The target is a DUF4982 domain-containing protein from Bacteroidaceae, possibly just one domain of it: MKGDTAFFYSVLYRMLTLNGKSLGRKETGKDTYYAEFEVSYKPGKLEAIGYRNGKKVGTCKLETTGSVSKIQANPVWKEMSRDGKDINIIEIRLTDDKGRTVPEAENEIIVSVTGGAKLIGIDSPNLYYTGNFKTDRRKAQNGTLLVTVQSNGKNEKTVINLSSKGIKDTTISF

The starting design is a nanobody: EVQLVESGGGVVQPGGSLRLSCVASRIVSDRNYMAWYRQTPGNQRDWLATINYKGRTGYADSVKGRFTVSRDNAKNTVYLQMNSLRPEDTALYYCRDLFSQYWGQGTLVTVSS

Here is the predicted structure of the unmutated complex.
Amino acid sequence: MKGDTAFFYSVLYRMLTLNGKSLGRKETGKDTYYAEFEVSYKPGKLEAIGYRNGKKVGTCKLETTGSVSKIQANPVWKEMSRDGKDINIIEIRLTDDKGRTVPEAENEIIVSVTGGAKLIGIDSPNLYYTGNFKTDRRKAQNGTLLVTVQSNGKNEKTVINLSSKGIKDTTISF
Amino acid sequence: EVQLVESGGGVVQPGGSLRLSCVASRIVSDRNYMAWYRQTPGNQRDWLATINYKGRTGYADSVKGRFTVSRDNAKNTVYLQMNSLRPEDTALYYCRDLFSQYWGQGTLVTVSS
Repeated sequence: MKGDTAFFYSVLYRMLTLNGKSLGRKETGKDTYYAEFEVSYKPGKLEAIGYRNGKKVGTCKLETTGSVSKIQANPVWKEMSRDGKDINIIEIRLTDDKGRTVPEAENEIIVSVTGGAKLIGIDSPNLYYTGNFKTDRRKAQNGTLLVTVQSNGKNEKTVINLSSKGIKDTTISF
Repeated sequence: EVQLVESGGGVVQPGGSLRLSCVASRIVSDRNYMAWYRQTPGNQRDWLATINYKGRTGYADSVKGRFTVSRDNAKNTVYLQMNSLRPEDTALYYCRDLFSQYWGQGTLVTVSS
């Protein structure tokens, strides 16, 4: 669920933009040491722009995202040897429709590996908290998950299917 | 039985460099896959880099181009060369054998101006 309203505070920054569009310019007064902006949460790049004596002196950037809509899968290597020993590591990201990783996303991802490899781990940093090393599924942490597969020795293409409730499946092969 | 000892952490200014070491207690076999992770308080351990048994390296997008993993099999040691360090690289750094569930105590890296 997106937050309703965020307040952005800056002592040095007097203008805030979202995706390049100004959300306003404010001055700090004698009785305030910061500028306060009230914004609705929206996907995009927030940029605070600081001015001193009318000159731009700095920026501060924050990028927000939309809701989770996609599973992105990026294997570390394009190929894996079919020798029964080699591995591949697949970086998984839960992203919005623009490919931005959604912070704090914890959607459960179900992993299916067929063909020339076997699943040897879903390496979430919270594996010790769950106590389950050999399951085919894990909740992502901060919108990410790491999948490790190992060649089973067969001379076949490895196919990995990734699914999560309410999200279209993603399939990769190598 | 296999123990991994991370070292080389310290305090460094932004833009600086550090080299971390990970020494294994037993000879690393040709099937040993070594990886580096880091952890900030209250957060999960993030994967950073892996070196496979053929010496090929792989990196998380967040550190690609700045970090380099290497190995010296004669010394049972894996290194992480970290360049162009940023305050957000401040973390406890761990090495791990991917086929083991063992985590060491890690080595602390602090990047502060």

Residues are numbered sequentially along each chain, without antibody conventions. All structures and effects here are computed rather than measured.

The nanobody sits against target strands and neighbouring loops. In CDR1, its Tyr33 rests on target Ile87 and hydrogen-bonds to the backbone there and at target Lys85. In CDR2, its Asn52, Arg56 and Thr57 meet target Trp77, while CDR3's Phe99 covers target Ile120. The framework also takes part, with Trp47 against target Val76, Glu91 and Leu146, and Gln44 and Arg45 against target Pro125.

Each step alters the template, meaning the best design so far, and mutations always refer to the binder.

Step 1. Where does R56F stand against the template in predicted binding?

Result: Behind it. Like the arginine, Phe56 lies against target Trp77, and it adds a backbone hydrogen bond there. However, binder Tyr53 loses its hold on target Asp83 and Lys85, and binder Tyr33 its bond to that lysine's backbone. These losses may outweigh the gains, which include a salt bridge from binder Arg31 to target Asp83. Arg56 stays.

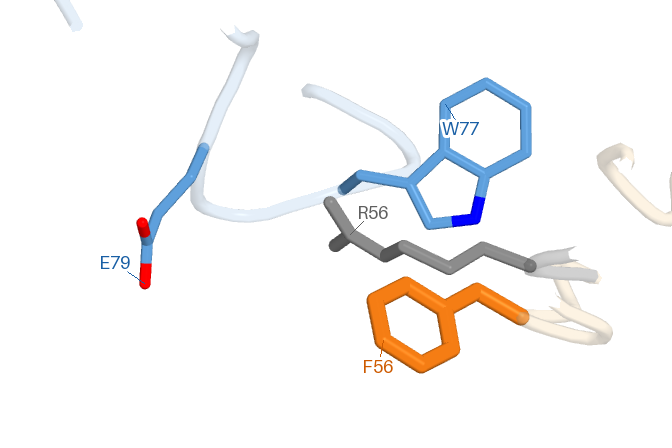
R56F beside target Trp77 and Glu79, with the old side chain gray, the new one orange and target residues blue. These views use one predicted model apiece and draw its polar contacts as dashes; only those that persist from model to model count as bonds in the text.

Step 2. True or false: Y102F is predicted to outperform the template.

Result: False, the two roughly tie. Neither ring makes steady contact with the target from this CDR3 position, so the hydroxyl probably has little to contribute. Tyr102 is retained.

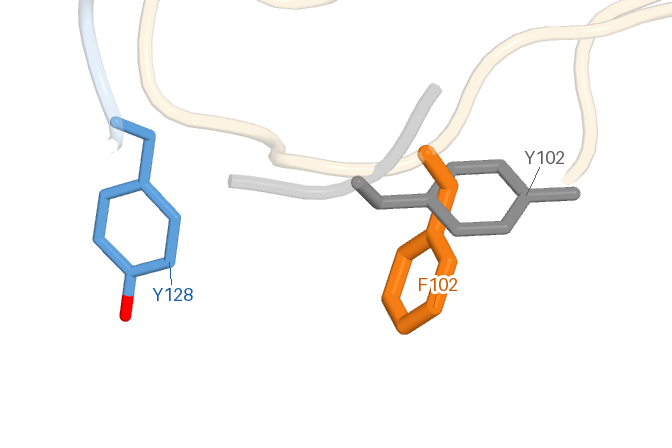
Y102F with target Tyr128.

Step 3. Could Y33V, T50V and Q101Y together cost the binder some of its modelled grip?

Result: Yes, the predicted grip loosens greatly. Val33 touches target Ile87 and Ile89 but cannot make the tyrosine's hydrogen bonds. Val50 stays on target Ile89, and position 101 trades target Tyr128 for Phe133. The binder shifts, and its Asp61 loses a salt bridge to target Arg93. No single mutation can be blamed, and none is kept.

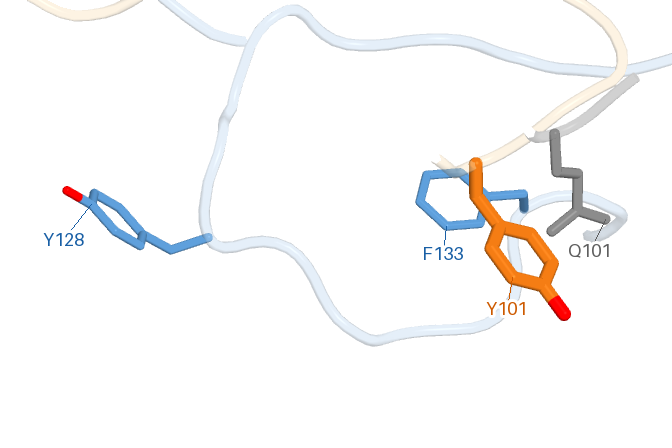
Q101Y with target Tyr128 and Phe133.

Step 4. How do T50S, R96K and F99G alter predicted recognition of the target?

Result: It worsens sharply, and the binder cannot be placed reliably. In the template, Thr50 rests on target Ile89, Arg96 grazes target Phe133 and Phe99 covers target Ile120. Stripping hydrophobic surface from positions 50 and 99 is a plausible cause, though the effects cannot be separated. The template stands.

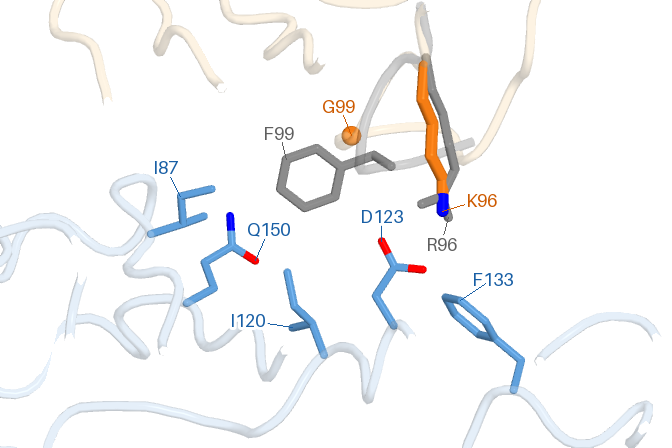
R96K and F99G laid onto the template's pose, with target Ile87, Ile120, Asp123, Phe133 and Gln150.

Step 5. Where does Y33W place the binder relative to the template in predicted binding?

Result: Ahead of it. Tryptophan gives up the tyrosine's backbone hydrogen bonds but keeps target Ile87 and reaches target Trp77 and Asp86. Its broader ring system seems to fill this partly hydrophobic patch well enough to offset losses elsewhere, such as the bond from binder Tyr53 to target Asp83. This variant becomes the template.

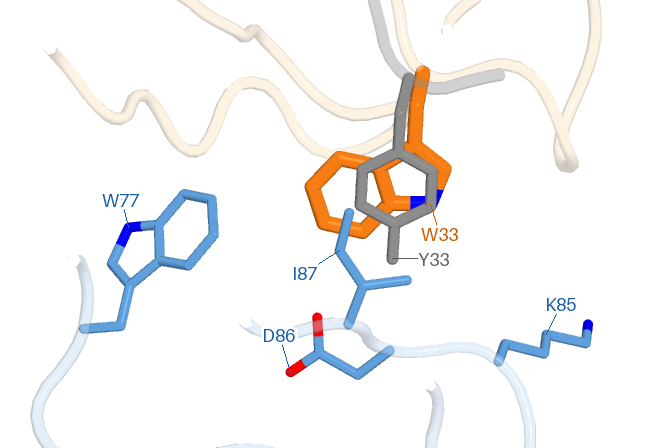
Y33W with target Trp77, Lys85, Asp86 and Ile87.

Step 6. True or false: S100G should bind better than the template in the model.

Result: True, it is predicted to do better. Neither serine nor glycine steadily touches the target, so contacts do not explain the gain. Glycine might let CDR3 bend more comfortably beside binder Phe99. Gly100 is carried forward.

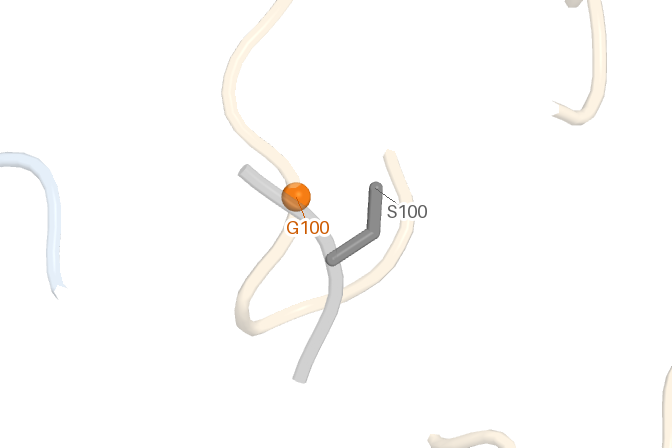
S100G, with no target residue close enough to be drawn.

Step 7. Could Y59D weaken the binder's predicted hold?

Result: No, the computed hold stays about the same, although the binder shifts. Tyrosine and aspartate alike only brush target Val76 and Glu91, which may be why such different chemistry matters so little at this CDR2 position. Tyr59 remains.

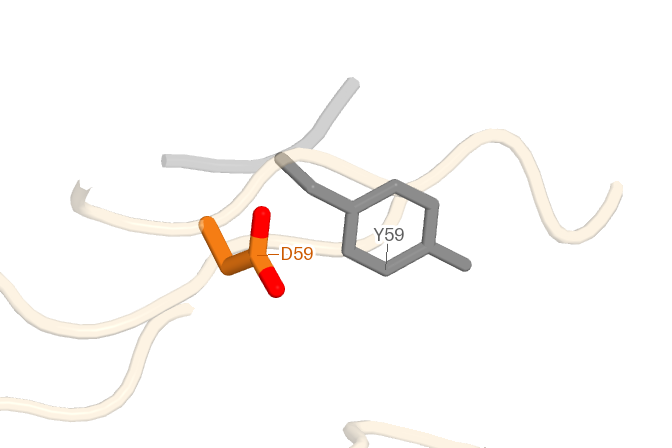
Y59D, with no target residue near enough to show.

Step 8. What do R31E, Y53R and T57K do to modelled recognition?

Result: Predicted recognition improves. Arg31 has no steady partner in the current template, whereas Glu31 lies against target Lys85. Opposite charges may help, though no salt bridge appears. Position 53 has no lasting contact before or after, and Lys57 preserves the backbone hydrogen bond to target Trp77. The credit is shared, and all three mutations enter the template.

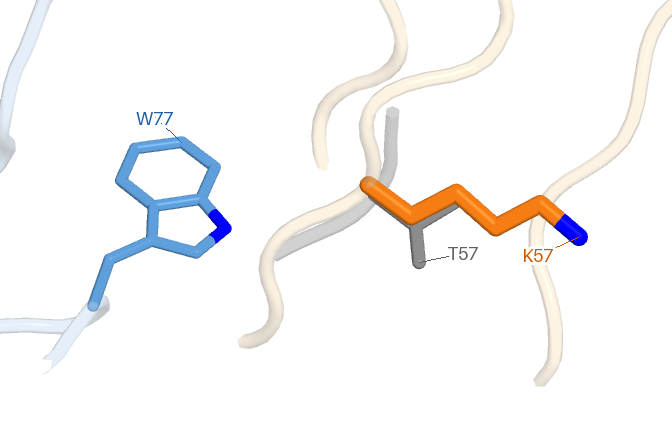
T57K with target Trp77.

Step 9. How does W33V compare with the template in predicted binding?

Result: It falls far behind, with no dependable binding arrangement. Trp33 spans target Trp77 and Ile87, and valine, though hydrophobic, is probably too short to do so. Because this mutation comes alone, it points directly to the importance of position 33. Trp33 stays.

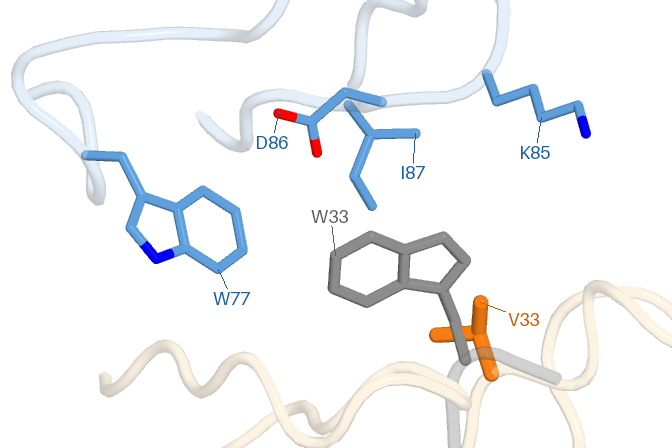
W33V laid onto the template's pose, with target Trp77, Lys85, Asp86 and Ile87.

Step 10. True or false: E31Q beats the template in computed binding.

Result: False, they come out about level. Glutamine sits against target Lys85 just as glutamate does. A negative charge therefore seems unnecessary here, which weakens the charge-pairing explanation for step 8. Glu31 is kept.

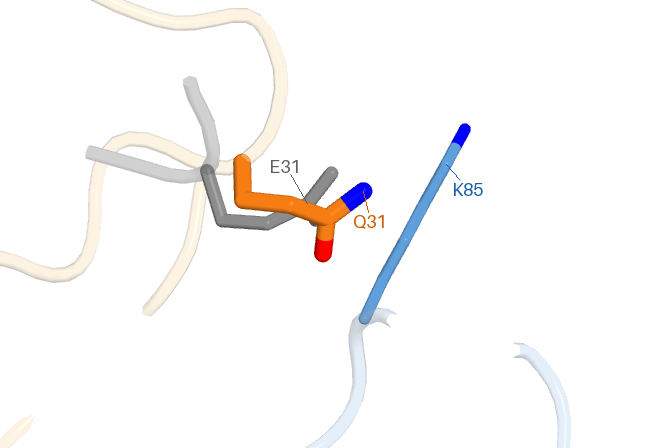
E31Q with target Lys85.

Step 11. Could W33V, G58H and L98N loosen the predicted grip?

Result: Yes, it is predicted to loosen severely, and the model finds no convincing placement. In the template, Gly58 only skims target Val76 and Trp77, and Leu98 skims target Ile87 and Ile89. W33V alone already has this effect, so little can be learned about its companions. All are discarded.

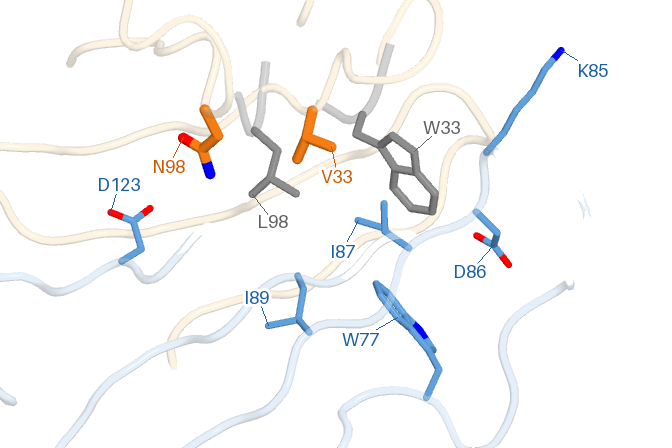
W33V and L98N with target Trp77, Lys85, Asp86, Ile87, Ile89 and Asp123.

Step 12. How do T50L, G58I and Y59V change the way the modelled binder recognises the target?

Result: Predicted recognition becomes much worse. Ile58 presses on target Val76 and Trp77, which glycine hardly reaches. Position 50 leaves target Trp77 for Ile89 and Pro125, and Val59 has no steady partner. The binder moves, and its Lys57 loses the backbone bond to target Trp77. Added bulk may push CDR2 out of place. The template is unchanged.

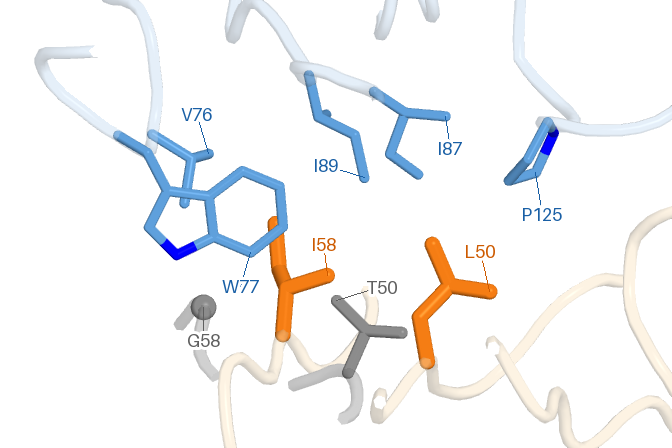
T50L and G58I with target Val76, Trp77, Ile87, Ile89 and Pro125.

Step 13. Where does R56Y rank against the template in predicted binding?

Result: Far behind, without a trustworthy pose. In this template, Arg56 lies on target Trp77, hydrogen-bonds to the backbone of target Glu79 and forms a salt bridge with target Asp86. Tyrosine offers a flat surface but no positive charge. Together with R56F, this suggests that an aromatic ring cannot replace arginine's reach and polar tip. Arg56 stays.

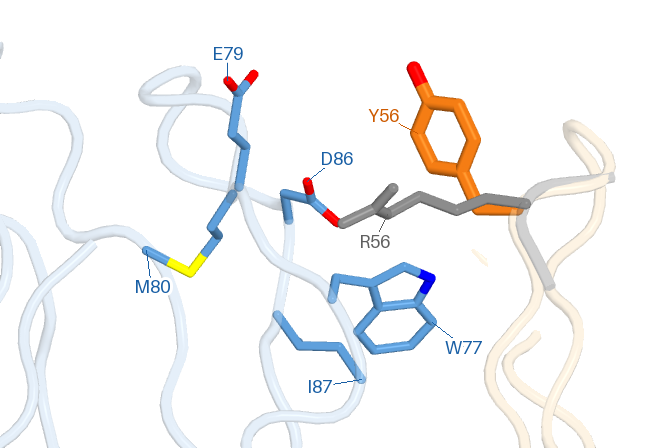
R56Y laid onto the template's pose, with target Trp77, Glu79, Met80, Asp86 and Ile87.

Step 14. True or false: W33M, T50L and L98V together are expected to outperform the template.

Result: False, they are predicted to do far worse. Positions 33 and 50 both abandon target Trp77 and settle on target Ile89, while Val98 meets target Asp123 and Phe133. As the binder slides, its Trp47 leaves target Val76 and Ile89. The new contacts apparently fail to replace the old, though the responsible mutation is unclear. None is adopted.

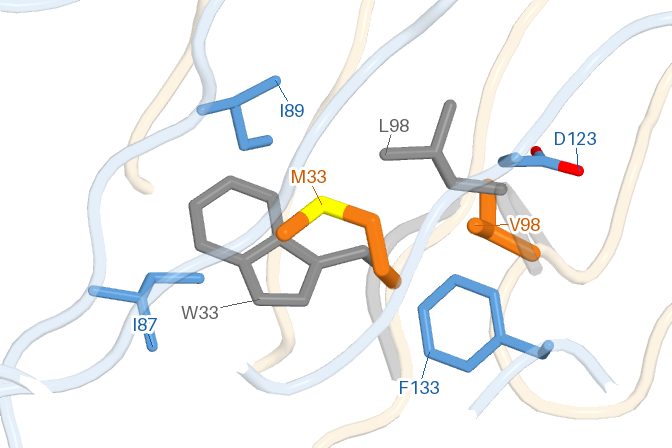
W33M and L98V, the old binder laid onto the new pose, with target Ile87, Ile89, Asp123 and Phe133.

Step 15. Could W33L cost the binder some of its computed grip?

Result: Yes, a great deal in the prediction. Leucine keeps target Ile87 but misses target Trp77. The binder repositions, and its Thr50 also loses that tryptophan. As with valine, hydrophobicity alone seems insufficient without a broad ring. Trp33 is retained.

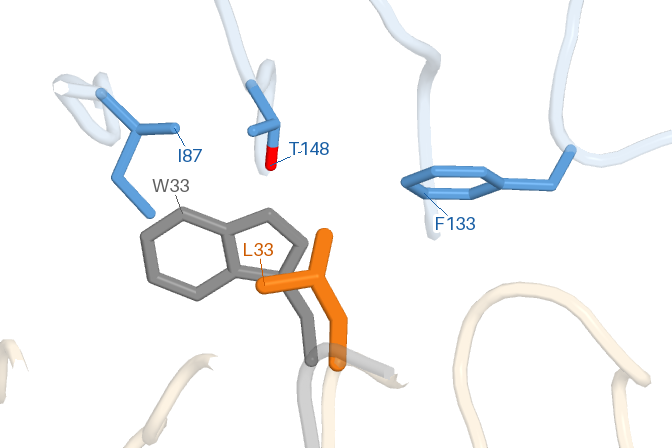
W33L, the old binder laid onto the new pose, with target Ile87, Phe133 and Thr148.

Step 16. How do T50N, R56E and Y59V affect predicted recognition?

Result: It deteriorates badly, leaving no reliable pose. Glu56 puts a negative charge where arginine pairs with target Asp86, so repulsion is plausible. Yet Asn50 also replaces a residue resting on target Trp77, and Val59 changes a marginal contact, so the cause remains uncertain. The template stands.

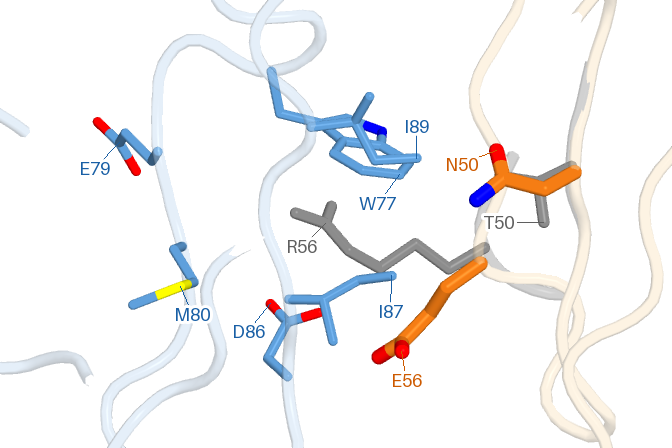
R56E and T50N laid onto the template's pose, with target Trp77, Glu79, Met80, Asp86, Ile87 and Ile89.

The best design is the one from step 8, carrying R31E, Y33W, Y53R, T57K and S100G. It is predicted to bind far better than the start, with a confidently modelled interface: EVQLVESGGGVVQPGGSLRLSCVASRIVSDENWMAWYRQTPGNQRDWLATINRKGRKGYADSVKGRFTVSRDNAKNTVYLQMNSLRPEDTALYYCRDLFGQYWGQGTLVTVSS

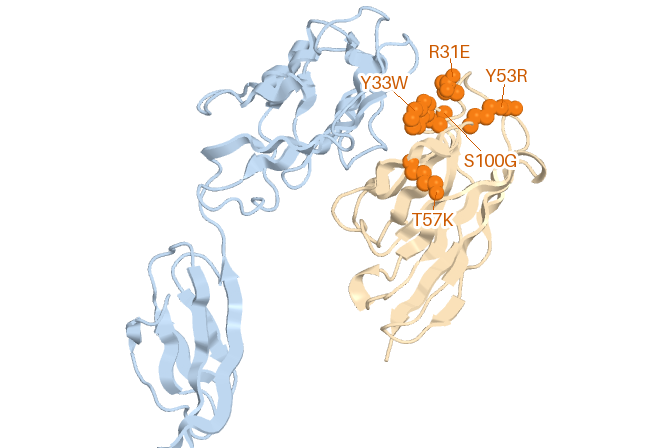
The final complex, with the target pale blue, the binder pale orange and side chains that differ from the start as orange spheres.

For this target, the predictions favor a binder gathered around target Trp77 and Ile87. Binder position 33 wants a large aromatic, with tryptophan the best of those tried, and position 56 wants arginine to reach target Trp77, Glu79 and Asp86. Position 57 contributes through its backbone, and position 31 accepts glutamate or glutamine beside target Lys85. Glycine is preferred to serine at 100.

The final model also has binder Trp47 on target Val76, Ile89 and Leu146, binder Phe99 on target Ile120 and binder Thr50 on target Trp77, though none is tested alone. The predictions argue against aliphatic residues at 33, aromatics at 56 and, more tentatively, acid at 56 or extra bulk at 50 and 58.